# A minibinder against streptococcal single-stranded DNA-binding protein

A phenylalanine stands out from a greasy strand near the start of the target chain, and the binder gathers several side chains around it. The target is single-stranded DNA-binding protein from Streptococcus, and the binder is a 79-residue miniprotein. Every structure and outcome here is computed, and none comes from a binding measurement.

Target sequence: MYKSSRKGAETATFLFIFTIPHFFHFLPPFTNDKLGGYKMYNKVIVIGRLTATPELHKTANEKSVARATVAVNRRYKSQSGEREADFVNVVVWGRLAETLASYASKGSLISLDGELRTRRYEKEGATHYVTEVLCHSFQLLESRAQRALRENNSGADLADLVLEEEELPF

Starting binder: ESFEERKAKLRNMLPPSLRGELDRAVEMTLERGLEVTLIMVMTREGGRVSGKINVIVENDPEIKRAFERLFEKWLEALN

Computed backbone of the complex, before any changes:
């Protein structure tokens, strides 16, 4: 359905997502000796655009950390015709944080996987709870050249193509 | 939409010469009881196709490389 129509260079971008499903292992029936075999699971996959250029920080223990927010467009526009987004907070540690800060910028298309983590912090006398994704790995889905080309043209971005996985531009 | 229908859609997008390689990578993943997610972006500019893949699989470099290699060959076939 969606195809980028760009002047001059005839640029078209297409996103494909394919999952080979996880097959649950059959666990034995509960036995008298314990509740065994059940495995807790916490997995998140996010694809979207960074809302700002990530900044690298160091903790008191000299560990690198970067925090980012990924905007994920909703499947359908609202009643007002506006495209709404969900904003997913992400934290990245260590060398992965250094890589993110080195290569990513505001608007970068990122795919990442990780797990949900909750934390709390104090601000102005109140306790705040934040849910964020602890990033295990990521991949930038555009080259710097491709992103620069998109920003110089007024064509649609990749986020508008998420709903067109069945069509190929080529 | 079933897994078999989604697999068939991906398989049909590949050149016939690469379909066997897809089948083997999928079978390897299923035999190991693993979940794999492929996230692929392809861009055509002036007749050339480029792209990036993210292969999300827990702790299996062989499967990760198998899908990465398949994607690289797909890009080559399109150019």
């Amino acid at each position: 359905m969606y195809k980028s129509s760009r002047k001059g260079a005839e640029t078209a971008t297409f996103l494909f997502i394919f999952t080979i499903p996880h097959f649950f292992h059959f666990l034995p029936p509960f036995t008298n000796d314990k509740l065994g075999g059940y495995k807790m699971y916490n997995k998140v996959i996010v694809i979207g655009r960074l809302t700002a250029t990530p900044e690298l920080h160091k903790t008191a223990n000299e560990k690198s950390v970067a925090r980012a927010t990924v905007a994920v467009n909703r499947r359908y526009k609202s009643q007002s015709g506006e495209r709404e987004a969900d904003f997913v907070n992400v934290v990245v540690w260590g060398r992965l944080a250094e890589t993110l800060a080195s290569y990513a910028s505001k608007g970068s298309l990122i795919s990442l996987d990780g797990e949900l983590r909750t934390r709390r912090y104090e601000k102005e006398g109140a306790t705040h709870y934040v849910t964020e994704v602890l990033c295990h790995s990521f991949q930038l889905l555009e080259s710097r050249a491709q992103r620069a080309l998109r920003e110089n043209n007024s064509g649609a971005d990749l986020a508008d193509l998420v709903l067109e996985e069945e069509e190929l531009p080529f | 939409e079933s897994f078999e229908e989604r697999k068939a859609k991906l398989r049909n997008m590949l050149p016939p010469s690469l379909r066997g390689e897809l089948d083997r990578a999928v079978e390897m993943t299923l035999e190991r009881g693993l979940e794999v997610t492929l996230i692929m972006v392809m861009t055509r500019e002036g007749g050339r196709v480029s792209g990036k893949i993210n292969v999300i699989v827990e702790n299996d470099p062989e499967i990760k490389r198998a899908f990465e290699r398949l994607f690289e060959k797909w890009l080559e076939a399109l150019n």

That phenylalanine is target F18. The binder's first strand pairs with the target's backbone from A12 to I20, helices 1 and 2 cover nonpolar side chains along this stretch, and strand 2 reaches toward target S111 and L141. Each step edits the best design so far and is compared with it.

## Helix 2 and the two strands

Step 1. Binder L30, in helix 2, rests against target I20 and F23. What follows from L to M at position 30?

Prediction: computed binding goes up, and M30 is carried forward. The methionine keeps F23 and lets go of I20. Its flexible, unbranched chain may fit the ring more comfortably, though the contacts alone do not explain the gain.

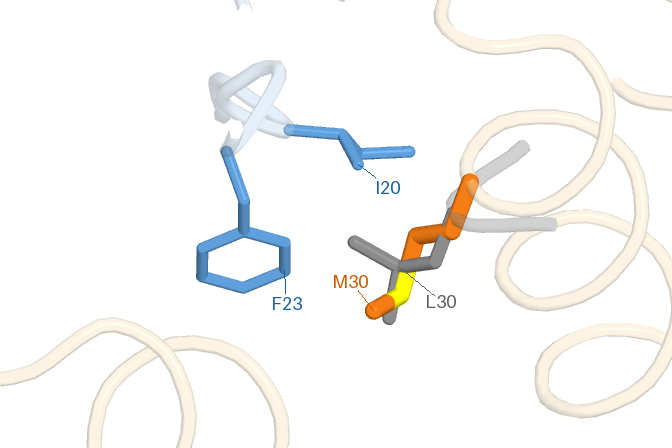
L to M at position 30 beside target I20 and F23, with the old side chain gray, the new one orange and target residues blue. The close-ups each come from a single predicted structure, whose polar contacts are dashed; the discussion ignores those that don't recur across predictions.

Step 2. Binder L22, in helix 2, has no steady target contact, while N54, in strand 2, hydrogen-bonds to target S111 and touches Q139. How do L to F at position 22 and N to H at position 54 fare together?

Prediction: the pair underperforms in silico and is dropped. F22 reaches target F18, and H54 bonds to target S111 and D113 while touching I45 and L112. Elsewhere, binder T37, I39 and M42 lose packing contacts. The interface seems to shift, but neither edit can be blamed alone.

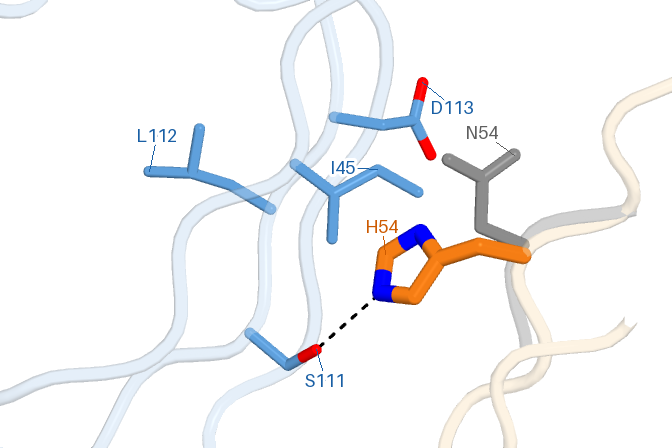
N to H at position 54, the old binder overlaid on the new pose, with target I45, S111, L112 and D113.

Step 3. Binder V41, in strand 1, touches only target L141. What happens with V to Y at position 41?

Prediction: the edit is predicted to improve binding and joins M30 in the best design so far. The tyrosine spreads across target T13, L15, L109, L141 and E142. A broad ring probably covers a largely nonpolar patch that valine leaves open.

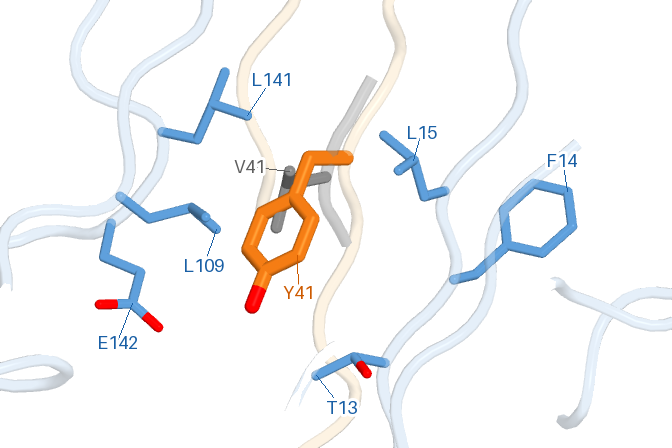
V to Y at position 41, with target T13, F14, L15, L109, L141 and E142.

Step 4. In strand 2, binder K52 lies against target L141, and N54 bonds to S111 and touches Q139. What comes of K to R at position 52 with N to H at position 54?

Prediction: a predicted gain, and both edits are kept. R52 adds packing on target Q139 and a hydrogen bond to the L140 backbone. H54 retains target S111 and Q139, bonds to S137 and touches L112 and F138. Both side chains combine a flat surface with hydrogen bonding, which may suit this partly polar sheet. The credit belongs to the pair, especially as H54 also appears in the losing step 2.

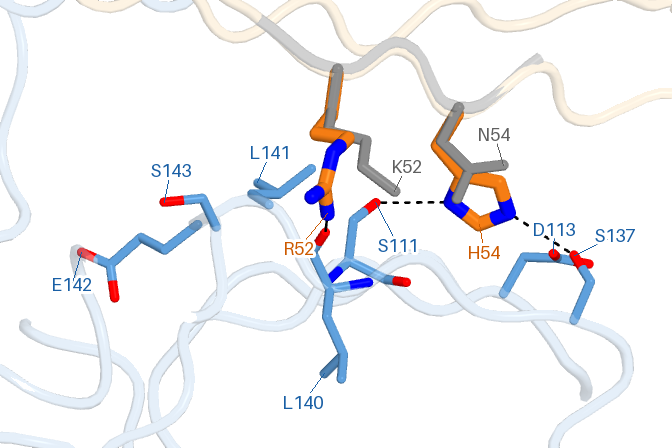
K to R at position 52 and N to H at position 54, with target S111, D113, S137 and L140 to S143.

## Around target F18 and I20

Step 5. Binder F3, in helix 1, covers target F18, I20 and P21, whereas I53, in strand 2, only grazes Q139. What about F to A at position 3 and I to K at position 53?

Prediction: computed binding goes down sharply, so both are discarded. A3 holds no steady contact, K53 still just grazes target Q139, and binder R6 and K7 lose target F18. Removing the aromatic cover is a plausible cause, but the lysine could also disturb the binder's fold.

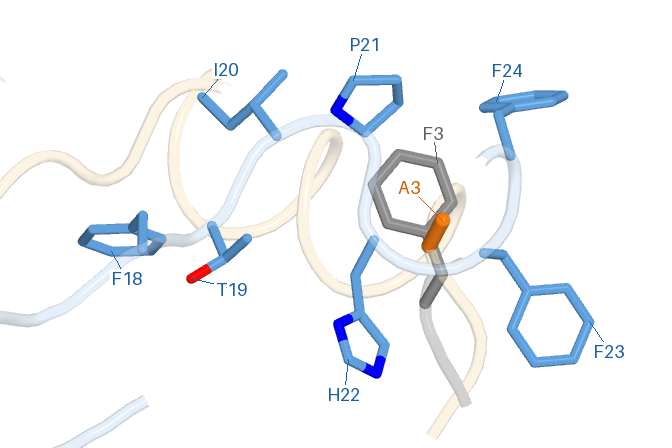
F to A at position 3, with target F18 through F24.

Step 6. Binder V26, in helix 2, leans on target I20, and binder Y41 spans the patch around target L15 and L141. Where do V to T at position 26 and Y to F at position 41 lead?

Prediction: to a large predicted loss, and neither is kept. The complex has no reliable pose, so new contacts cannot be read. One edit puts a hydroxyl beside a nonpolar residue and the other removes one from the ring; either might matter.

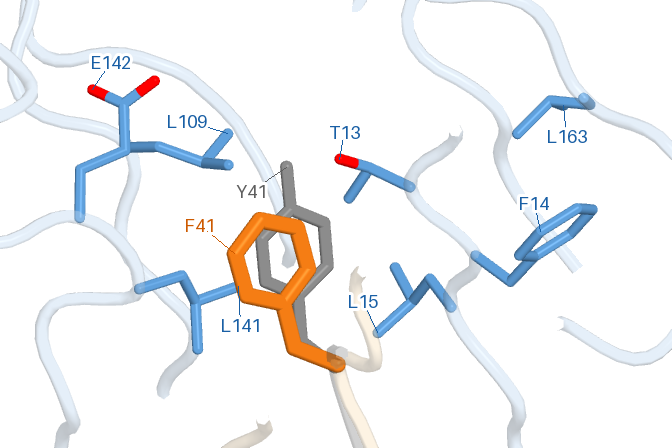
Y to F at position 41, with target T13, F14, L15, L109, L141, E142 and L163.

Step 7. Binder V26 still sits against target I20. How does V to Y at position 26 do on its own?

Prediction: it is predicted to impair binding, and valine stays. Y26 also touches target I20, but binder M30 loses target F23 and binder R6 loses its bond to the I17 backbone. The ring may crowd its neighbours without finding a new partner.

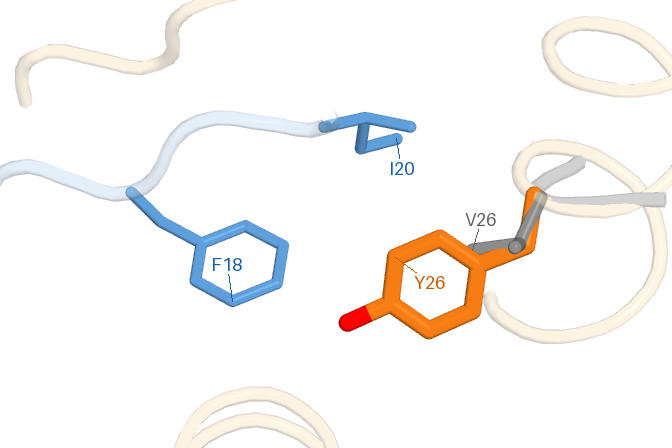
V to Y at position 26, with target F18 and I20.

## Strand 1 and nearby helix 2

Step 8. Binder T37, in strand 1, hydrogen-bonds to target T19 and touches I45. What is the effect of T to M at position 37?

Prediction: the design underperforms badly in silico and is set aside. M37 packs against target I17 and I45 but cannot make the bond to T19. Threonine probably fits better because it supplies that hydroxyl and, being branched near the backbone, favors a strand.

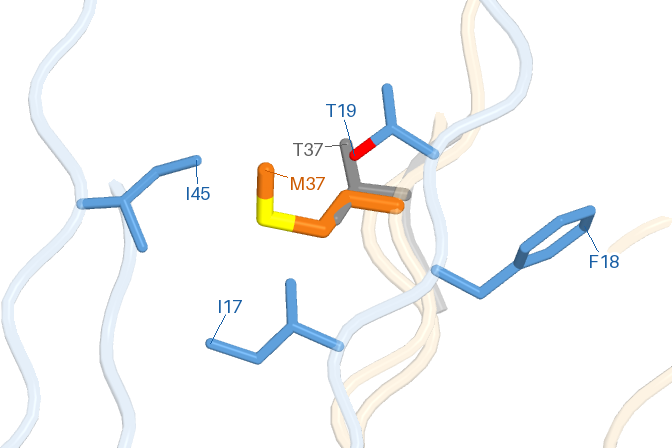
T to M at position 37, with target I17, F18, T19 and I45.

Step 9. Binder M30 touches target F23, and binder Y41 reaches from target T13 to E142. What happens with M to L at position 30 and Y to V at position 41, the starting residues?

Prediction: computed binding falls steeply, so methionine and tyrosine remain. L30 touches target I20 in place of F23, and V41 reaches only L141. This agrees with steps 1 and 3, though it does not show how the loss divides between the edits.

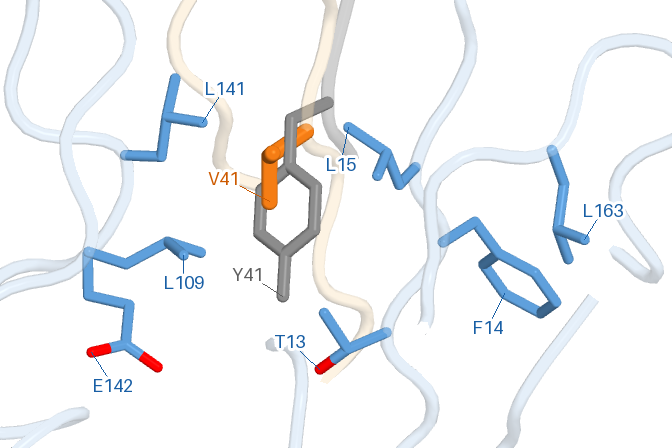
Y to V at position 41, with target T13, F14, L15, L109, L141, E142 and L163.

## Helix 1

Step 10. Binder R6 lies across target F16 and F18, bonds to the I17 backbone and forms a salt bridge with E165. What does R to Q at position 6 do?

Prediction: a large predicted loss, and the edit is dropped. Q6 keeps only target F18. Shorter and uncharged, glutamine apparently cannot serve the rings, the backbone and the acid at once.

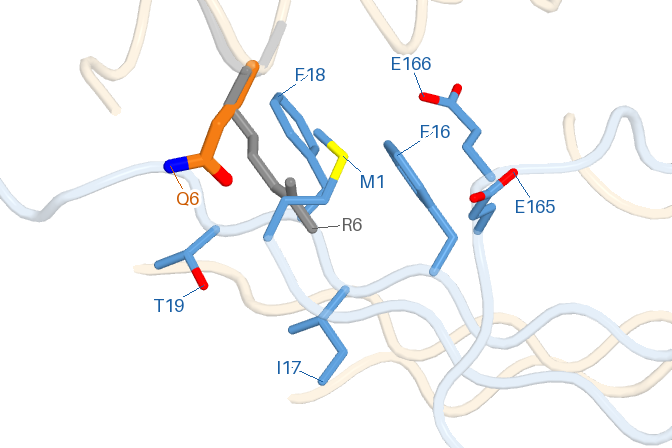
R to Q at position 6, with target M1, F16 to T19, E165 and E166.

Step 11. Binder L10 nestles against target F16 and F18. How does L to W at position 10 turn out?

Prediction: it is predicted to impair binding severely, so leucine stays. No dependable pose emerges. Tryptophan may be too bulky for the space between the helix and these rings, but that is only an inference.

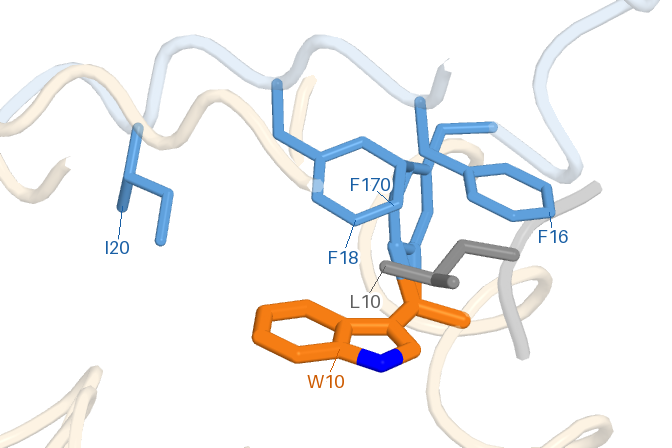
L to W at position 10, with target F16, F18, I20 and F170.

Step 12. Binder R6 still contacts target F16, I17, F18 and E165. What about R to Y at position 6?

Prediction: computed binding goes far down, and arginine is retained. Y6 scarcely meets target F18, while binder F3 and K7 lose that ring and L10 loses F16. Taken with the glutamine result, this suggests that the position needs arginine's reach and positive charge.

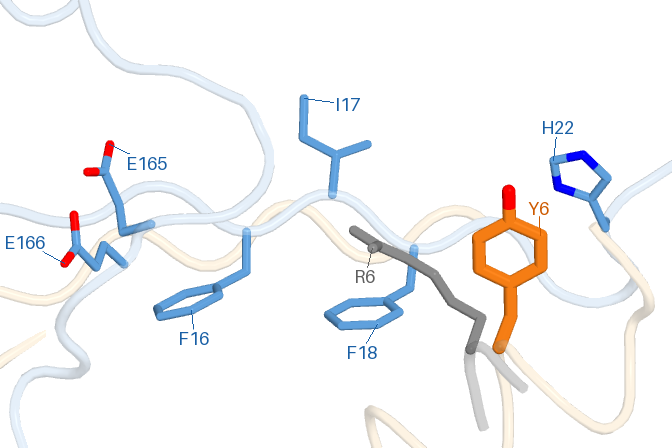
R to Y at position 6, with target F16, I17, F18, H22, E165 and E166.

## The loops and adjoining strands

Step 13. Binder E35, in the loop before strand 1, lies against target P21 and H22 and hydrogen-bonds to the target's own Y41. What results from E to V at position 35?

Prediction: the variant underperforms by a wide margin in silico and is discarded. V35 only brushes target T19 and I20. It likely falls short because it has neither glutamate's length nor a group to accept the tyrosine's hydrogen bond.

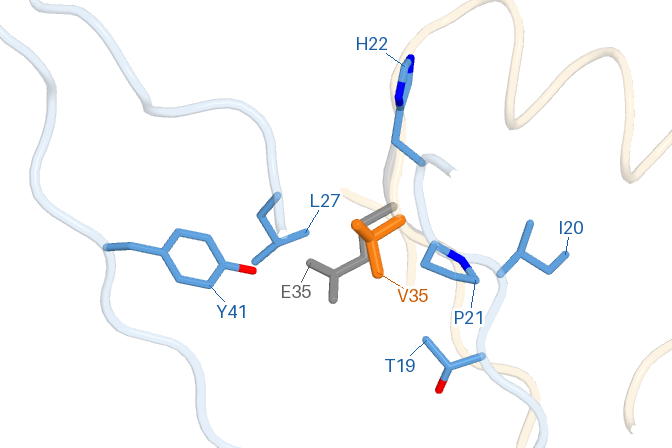
E to V at position 35, with target T19 to H22, L27 and Y41.

Step 14. Binder T43, in strand 1, touches target T13 and bonds to Q146, while G46, in the following loop, barely meets target E10. How do T to V at position 43 and G to N at position 46 fare?

Prediction: a steep predicted loss, and neither is carried forward. V43 keeps target T13 but loses Q146, N46 makes a backbone bond with E10, and binder R52 loses its bond to L140. The missing hydroxyl or a turn deprived of glycine could be responsible.

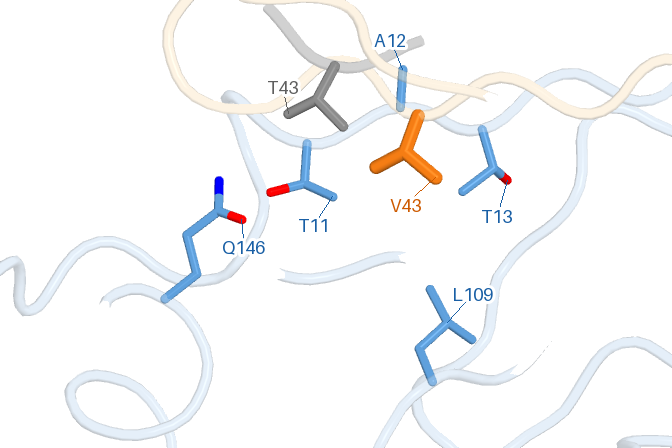
T to V at position 43, with target T11, A12, T13, L109 and Q146.

Step 15. Binder H54 bonds to target S111, including its backbone, and to S137, and packs against L112, F138 and Q139. What follows from H to Q at position 54?

Prediction: computed binding goes down, so histidine stays. Q54 bonds to target S111, D113 and S137 but loses the S111 backbone bond and the L112 contact. The rigid ring probably fits this surface better than a flexible amide.

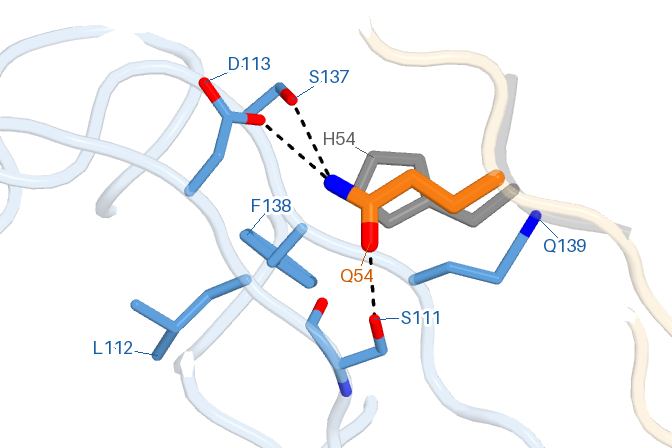
H to Q at position 54, with target S111, L112, D113 and S137 to Q139.

## What this target wants

The best design overall comes from step 4. It carries M30, Y41, R52 and H54 and far outperforms the start in silico, with a confidently modelled interface.

Final binder: ESFEERKAKLRNMLPPSLRGELDRAVEMTMERGLEVTLIMYMTREGGRVSGRIHVIVENDPEIKRAFERLFEKWLEALN

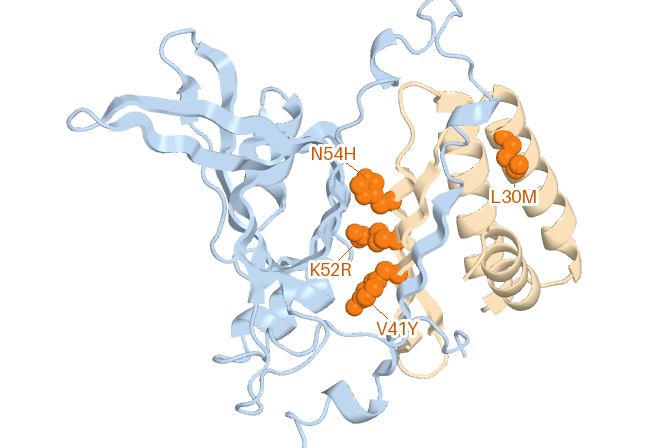
The whole final complex, target pale blue and binder pale orange, with side chains that differ from the start as orange spheres.

The predictions favor a binder strand paired with target A12 to I20, with threonine at binder position 37 to bond target T19 and tyrosine at 41 to cover the patch around target L15, L109 and L141. Over target F16, F18 and I20, they favor a long, positive side chain at binder position 6 and moderately sized nonpolar ones at 10 and 26. Flexible M30 suits target F23, E35 supplies a bond to target Y41, and binder R52 with H54 suits the sheet around target S111 and Q139. The case for keeping binder F3, T43 and G46 rests on paired edits and is less certain.

The predictions argue against large rings at binder positions 6, 10 and 26, and against trading the hydrogen-bonding side chains at 35 and 37 for purely nonpolar ones. Added bulk appears useful where there is uncovered surface to reach, as at binder position 41.